Student: The target is a DUF6415 family natural product biosynthesis protein from Streptomyces.

Target sequence: MRTLHSIDADRIRRTYTTVLSETRISRPDLHSEEQRANLAGILRGQLHLLLEELEGRMDQYHGETRATAVHVASRTRAALTVEDPAAARDPEHLHDMAILARSLLTLCRLPTQPPPGPQTPVSHRIP

Starting binder: SIYRRAYARLRRTFSKEEVDEMIRALEKGGGDPEALFSARRRYALTLRQFDALLDIYEEIRRRRQ

Backbone model:
């Protein structure tokens, strides 16, 4: 089975930007409850895809990048565990999902580095 | 603007000196995301504070284009 690298980064960016722009301009209820539920459904699907991609790449992250990836993955799993339909429509929960999608996409777009183990010496990084 | 709002969000918690140091680190990193992730950990940024710093980071990268 091939990993689906057909993740549509532009659509993910547009989705979380839609949610985050509402908060950044201090209009927290611009979207209706129905619109928030629709965006939440889209974001949940995107979080599942991005989390799967990130977890598949986890061993390729090192240093502070890896620490951030572990943290974001943990927070994403927690957000996805929330199954209450009312929570899915909560603007604060929607906002947190948008932040997670942005963080995940940022991490998933990074060039991977080889693990620091037996593959490549890291002598060029010595101060 | 997005940059100014992000700066203001960070200033709710961090001093001008601290936020300016975060920004300088991003600028010295030349678009290297390691500087961004180092700032997240060094300043123990919440996800929302990290998101604000991401706005600044993306503006720095855009200016380098």
């Amino acid at each position: 089975m091939r990993t689906l690298h057909s993740i549509d980064a532009d659509r993910i960016r547009r989705t979380y930007t839609t949610v985050l722009s509402e908060t950044r301009i201090s209009r927290p209820d611009l979207h209706s409850e129905e619109q928030r539920a629709n965006l939440a459904g889209i974001l949940r699907g995107q979080l599942h895809l991005l989390l799967e991609e990130l977890e598949g790449r986890m061993d390729q992250y090192h240093g502070e990048t890896r620490a951030t990836a572990v943290h974001v993955a943990s927070r994403t799993r927690a957000a996805l565990t929330v199954e209450d339909p009312a929570a899915a429509r909560d603007p604060e929960h929607l906002h947190d999902m948008a932040i997670l999608a942005r963080s995940l996409l940022t991490l998933c777009r990074l060039p991977t580095q080889p693990p620091p183990g037996p593959q490549t010496p890291v002598s060029h990084r010595i101060p | 603007s997005i940059y100014r709002r992000a700066y203001a969000r960070l200033r709710r918690t961090f001093s001008k000196e601290e936020v300016d140091e975060m920004i300088r680190a991003l600028e010295k990193g030349g678009g290297d995301p390691e500087a961004l992730f180092s700032a997240r950990r060094r300043y123990a940024l919440t996800l929302r504070q990290f998101d604000a710093l991401l706005d600044i980071y993306e503006e720095i990268r855009r200016r380098r284009q």

Tutor: All structures and outcomes here come from computed predictions, not from measurements.

Student: With the starting binder as the template, what does Arg40Ala in helix 3 do?

Tutor: Predicted binding is weaker. Arg40 lies against the target's Thr68 and hydrogen-bonds to it. Alanine, short and without a polar group, keeps no steady contact. The template stays until a variant beats it.

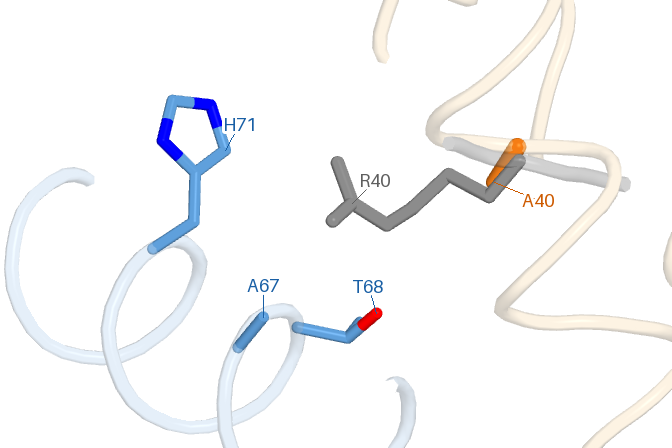
Arg40Ala, with the old side chain in gray, the new one in orange, and target residues Ala67, Thr68 and His71 in blue. Here and below, any dashes link polar atoms that lie close in one sampled model; the description keeps to bonds found in a majority of the models.

Student: And Asp51Met, in helix 4?

Tutor: It is far inferior by the score. Asp51 rests on target Ile99 and holds target Arg102 through a salt bridge and a backbone hydrogen bond. The variant cannot be placed reliably on the target, plausibly because methionine offers that arginine no negative charge.

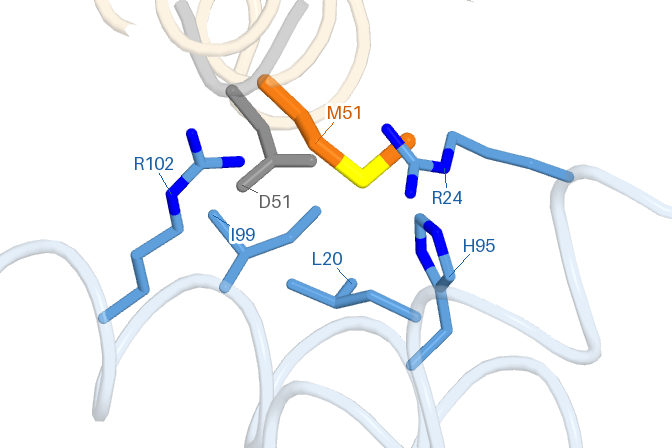
Asp51Met near target Arg24, Ile99 and Arg102.

Student: How does Arg48Glu/Leu54Ile, in the same helix, fare?

Tutor: The calculation strongly disfavors it. Arg48 forms salt bridges with target Glu92 and Asp96, hydrogen-bonds to target His95 and lies against that histidine and Ile99. Leu54 leans on target Arg102. No convincing binding mode remains. Putting glutamate beside two acids is the likely problem, though the branched isoleucine could contribute.

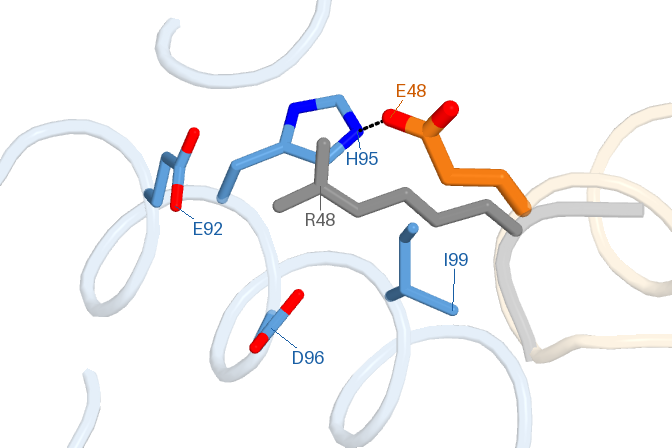
Arg48Glu among target Glu92, His95, Asp96 and Ile99.

Student: What about Glu34Asp/Arg40Ser in helix 3?

Tutor: That is a much poorer predicted binder. Glu34 hydrogen-bonds to target Thr65 and to the backbone of target Glu64. Aspartate may be too short to do so, and serine may not reach target Thr68, but the modelled complex is too uncertain to confirm either idea.

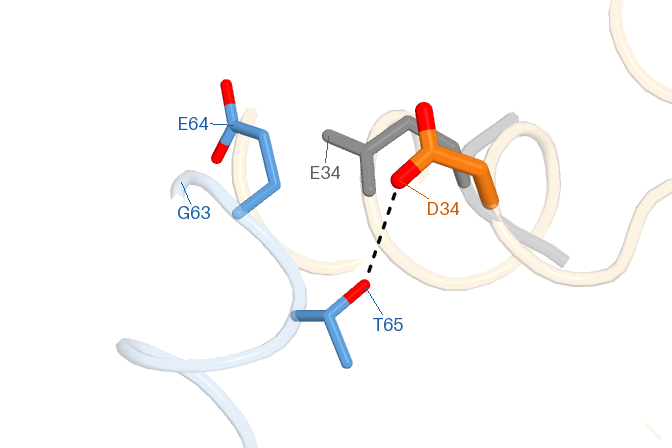
Glu34Asp beside target Gly63, Glu64 and Thr65.

Student: What happens with Asp51Ile?

Tutor: Predicted binding is far weaker, and the binder's placement becomes unreliable. Isoleucine might seem to suit target Ile99, but it cannot form the salt bridge with target Arg102. Since flexible and branched hydrophobic side chains both lose, the charge probably matters here.

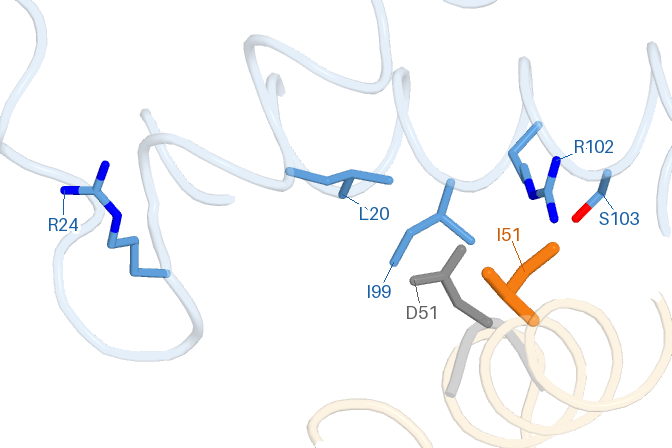
Asp51Ile with target Arg24, Ile99, Arg102 and Ser103.

Student: And Arg9Thr/Arg48Lys, in helices 1 and 4?

Tutor: It is about level by the score, so the template is unchanged. Neither residue at binder position 9 makes a steady contact. Lys48 only grazes target Ile99, losing arginine's salt bridges and hydrogen bond, while binder Arg5 comes near the like-charged target Arg24. The contacts do not explain the tie, though a positive charge near the target's acids may be enough.

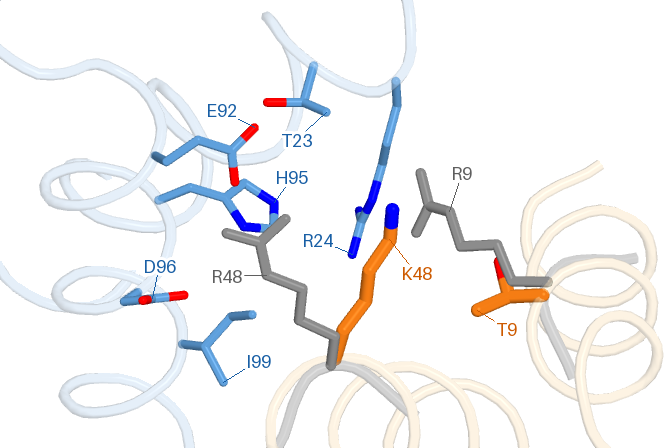
Arg48Lys and Arg9Thr, with target Arg24, Glu92, Asp96 and Ile99.

Student: What is the effect of Leu47Val/Glu58Asp, in helix 4?

Tutor: It is far inferior by the score. Leu47 fits against target Arg75 and Leu100, and Glu58 forms a salt bridge with target Arg102. Both substitutions preserve chemical character but shorten the side chain, so lost reach is a plausible cause. With no dependable model of the complex, neither can be singled out.

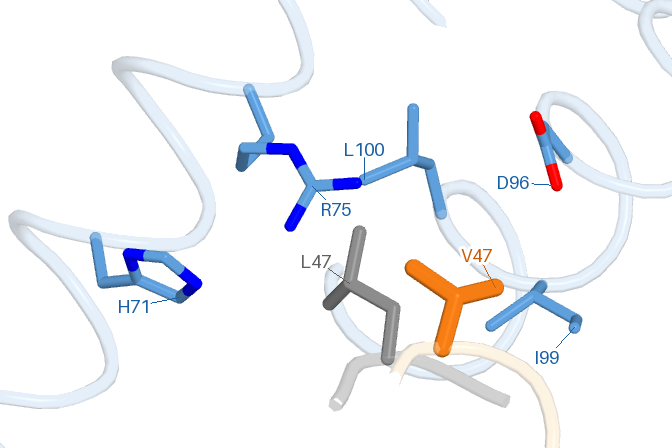
Leu47Val near target Arg75, Ile99 and Leu100.

Student: What does Arg40Ser do alone?

Tutor: The calculation disfavors it. Like alanine, serine seems too short to reach target Thr68, and here the binder shifts. Its Phe37 trades target Glu64 for Thr106, its Phe50 meets target Ser103, and its Glu34 and Asp51 each lose a backbone hydrogen bond. The setback is smaller than with Glu34Asp/Arg40Ser, suggesting that shortening Glu34 adds a cost in that round.

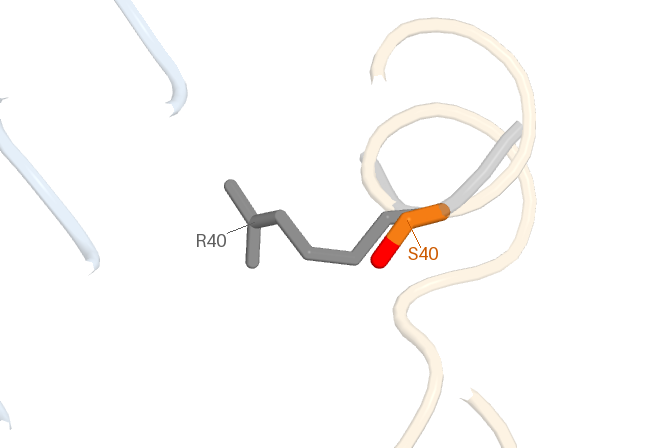
Arg40Ser, with the old binder laid onto the new pose and no target residue close enough to draw.

Student: And Arg48Ala?

Tutor: Predicted binding is weaker. Alanine just brushes target Ile99 and gives up the links to target Glu92, His95 and Asp96. Lysine makes equally little contact in a variant that holds level, which suggests that positive charge helps, although Arg9Thr clouds that comparison.

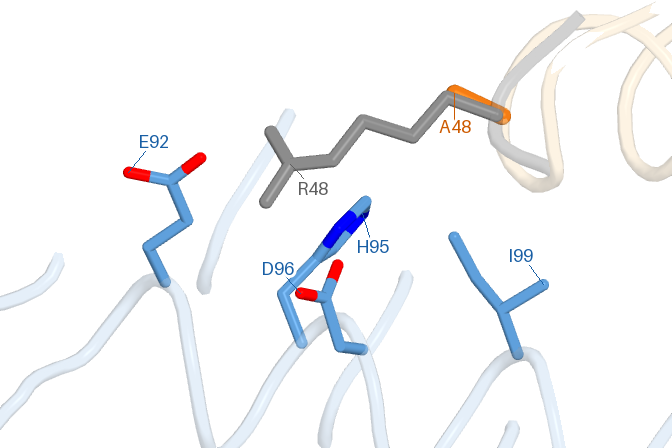
Arg48Ala facing target Glu92, His95, Asp96 and Ile99.

Student: What comes of Arg5Met/Ser38Ala, in helices 1 and 3?

Tutor: It is superior by the score and becomes the template. Arg5 has no steady partner, whereas Met5 settles on the hydrophobic target Ile25. Ala38 sits against target Glu64, which serine only skims. Added nonpolar contact may explain the gain, but this round does not separate the substitutions.

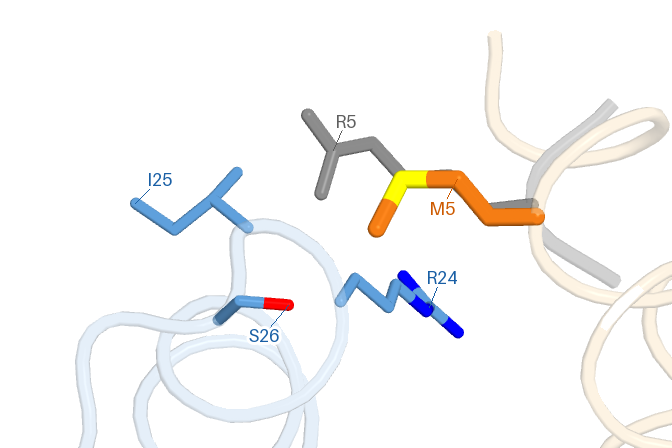
Arg5Met beside target Arg24, Ile25 and Ser26.

Student: What does Ala38Asp do to this template?

Tutor: It makes a much poorer predicted binder. Aspartate places a negative charge next to target Glu64, where alanine simply packs, so repulsion is likely. Binder Glu34 also loses its packing against that glutamate and its hydrogen bond to the target's Thr65 backbone.

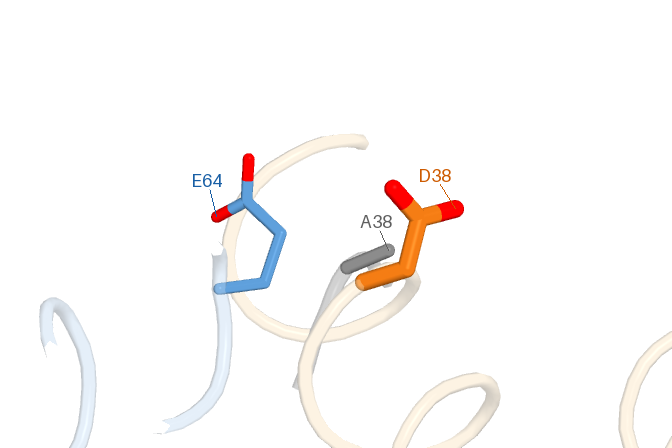
Ala38Asp next to target Glu64.

Student: How about Glu34Arg/Glu58Asp?

Tutor: The pair is strongly disfavored by the calculation. Arg34 abandons the hydrogen bonds to target Glu64 and Thr65 and merely grazes target Pro115, while binder Arg40 leaves target His71. Asp58 keeps the salt bridge with target Arg102. Suspicion therefore falls on position 34, where arginine cannot accept hydrogen bonds as glutamate does, though it is not tested alone.

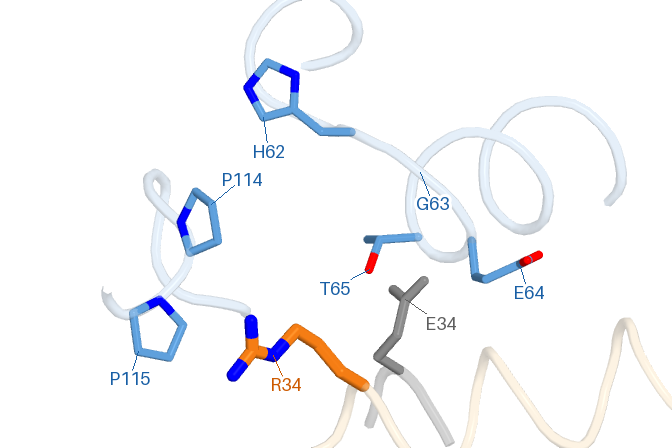
Glu34Arg with target Glu64, Thr65 and Pro115.

Student: And Asp55Tyr, in helix 4?

Tutor: Predicted binding is far weaker. Asp55 forms salt bridges with target Arg24 and Arg102, but tyrosine only lies against the latter. Binder Glu34 and Asp51 lose hydrogen bonds too. New contacts with target Thr68 and Thr106 apparently cannot make up for these losses.

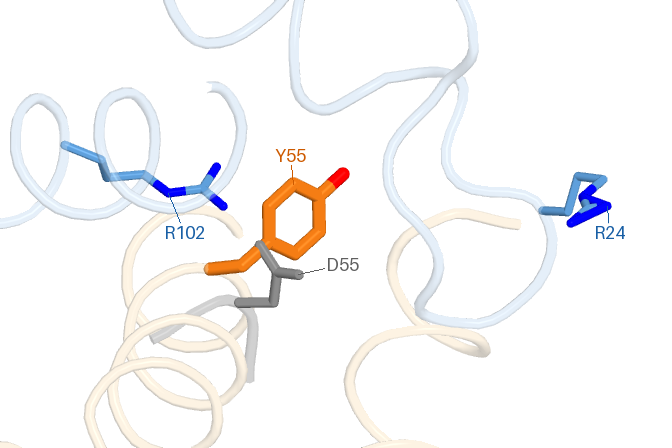
Asp55Tyr near target Arg24 and Arg102.

Student: What is the result for Ala38Thr/Arg48Glu?

Tutor: It is far inferior by the score. Thr38 hardly meets target Glu64, and binder Glu34 loses its bonds to the target backbone. Glu48 still hydrogen-bonds to target His95 and finds a salt bridge with target Arg24, but those with target Glu92 and Asp96 are gone. Either substitution could be responsible.

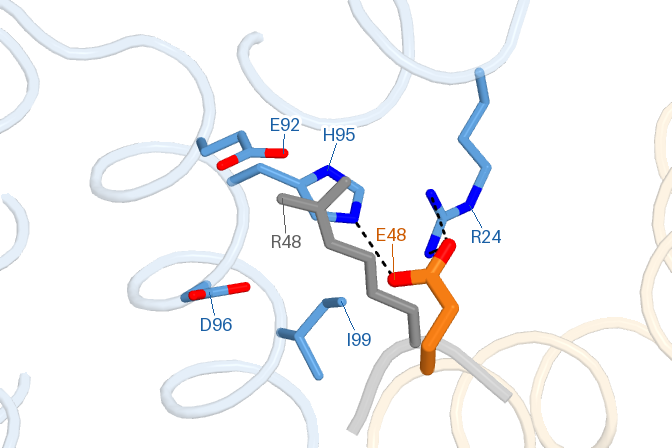
Arg48Glu with target Arg24, Glu92, His95 and Asp96.

Student: And Arg48Tyr/Leu54Gln?

Tutor: This is a much poorer predicted binder, with no trustworthy placement on the target. Tyrosine has no positive charge for target Glu92 and Asp96, and glutamine puts a polar group where leucine lies on target Arg102. Both are plausible costs.

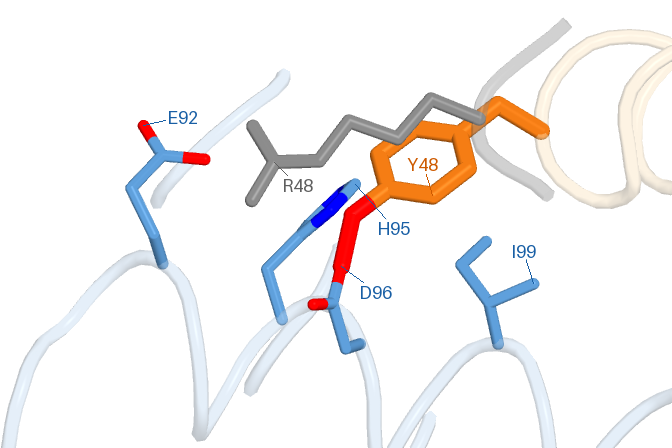
Arg48Tyr among target Glu92, His95, Asp96 and Ile99.

Student: What does Leu54Met do?

Tutor: Predicted binding is stronger, and the substitution joins the template. Methionine rests on target Arg102, as leucine does. Binder Leu47 gains contact with target Asp96, while binder Asp51 stops packing against Arg102. An unbranched chain may fit the arginine more easily, but the contacts give no clear reason.

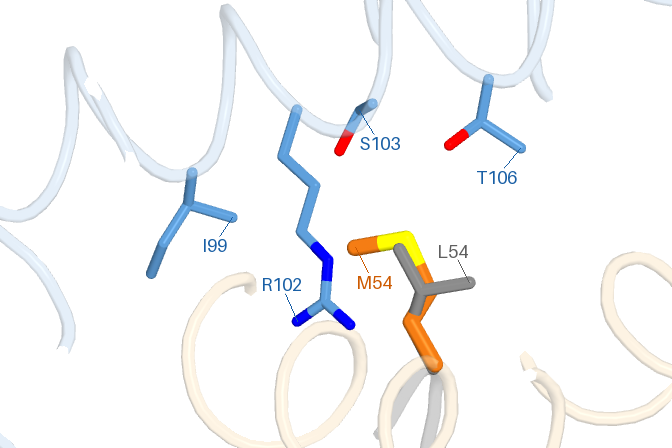
Leu54Met near target Ile99, Arg102, Ser103 and Thr106.

Student: How does Phe37Glu/Arg48Val, in helices 3 and 4, fare?

Tutor: The calculation strongly disfavors it. Phe37 spreads across target Glu64, Thr65, Thr68, Leu107 and Leu110. Glutamate would bring a negative charge to those leucines and that acid, while Val48 cannot form salt bridges. No reliable complex emerges, and the two effects cannot be separated.

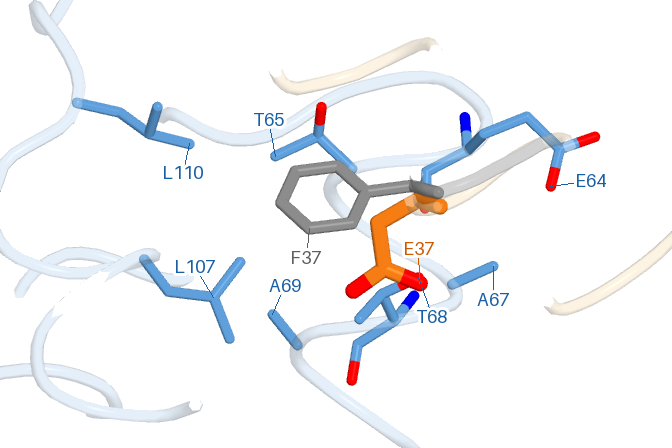
Phe37Glu, laid onto the earlier design's pose, with target Glu64, Thr68, Leu107 and Leu110.

Student: Which design is best overall?

Tutor: The one carrying Arg5Met/Ser38Ala/Leu54Met. It is far superior to the start by the score, and its interface is predicted with confidence.

Final binder: SIYRMAYARLRRTFSKEEVDEMIRALEKGGGDPEALFAARRRYALTLRQFDALMDIYEEIRRRRQ

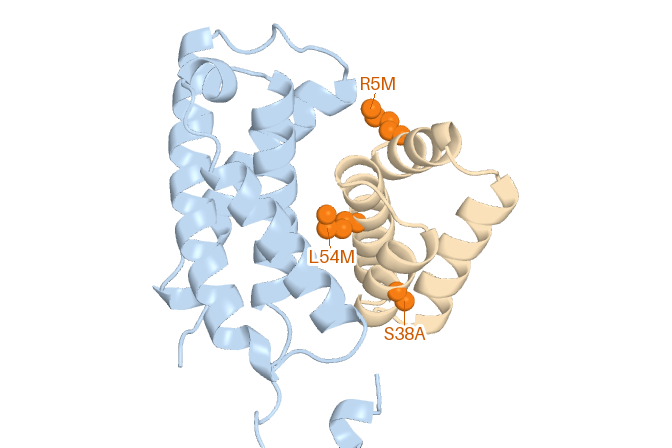
The final complex, with the target pale blue, the binder pale orange and the side chains changed from the start as orange spheres.

Student: So what does this target want from a binder?

Tutor: The predictions favor complementary charges along helix 4. Binder Asp51 and Asp55 pair with target Arg24 and Arg102, and binder Glu58 also engages Arg102. Position 48 appears to want a positive charge facing target Glu92 and Asp96. Binder Leu47 and Met54 provide nonpolar packing alongside.

In helix 3, they favor Glu34 for hydrogen bonds to target Glu64 and Thr65, aromatic Phe37 against the target's leucines, a small Ala38, and a long Arg40 reaching target Thr68. Met5 in helix 1 adds contact, with target Arg24 in the final model. The evidence for binder positions 5, 34, 37, 47 and 58 comes only from paired substitutions, so it is less certain.

The predictions argue against replacing Asp51 or Asp55 with bulky uncharged residues, putting an acid at 38, removing the positive charge at 48, or shortening Arg40.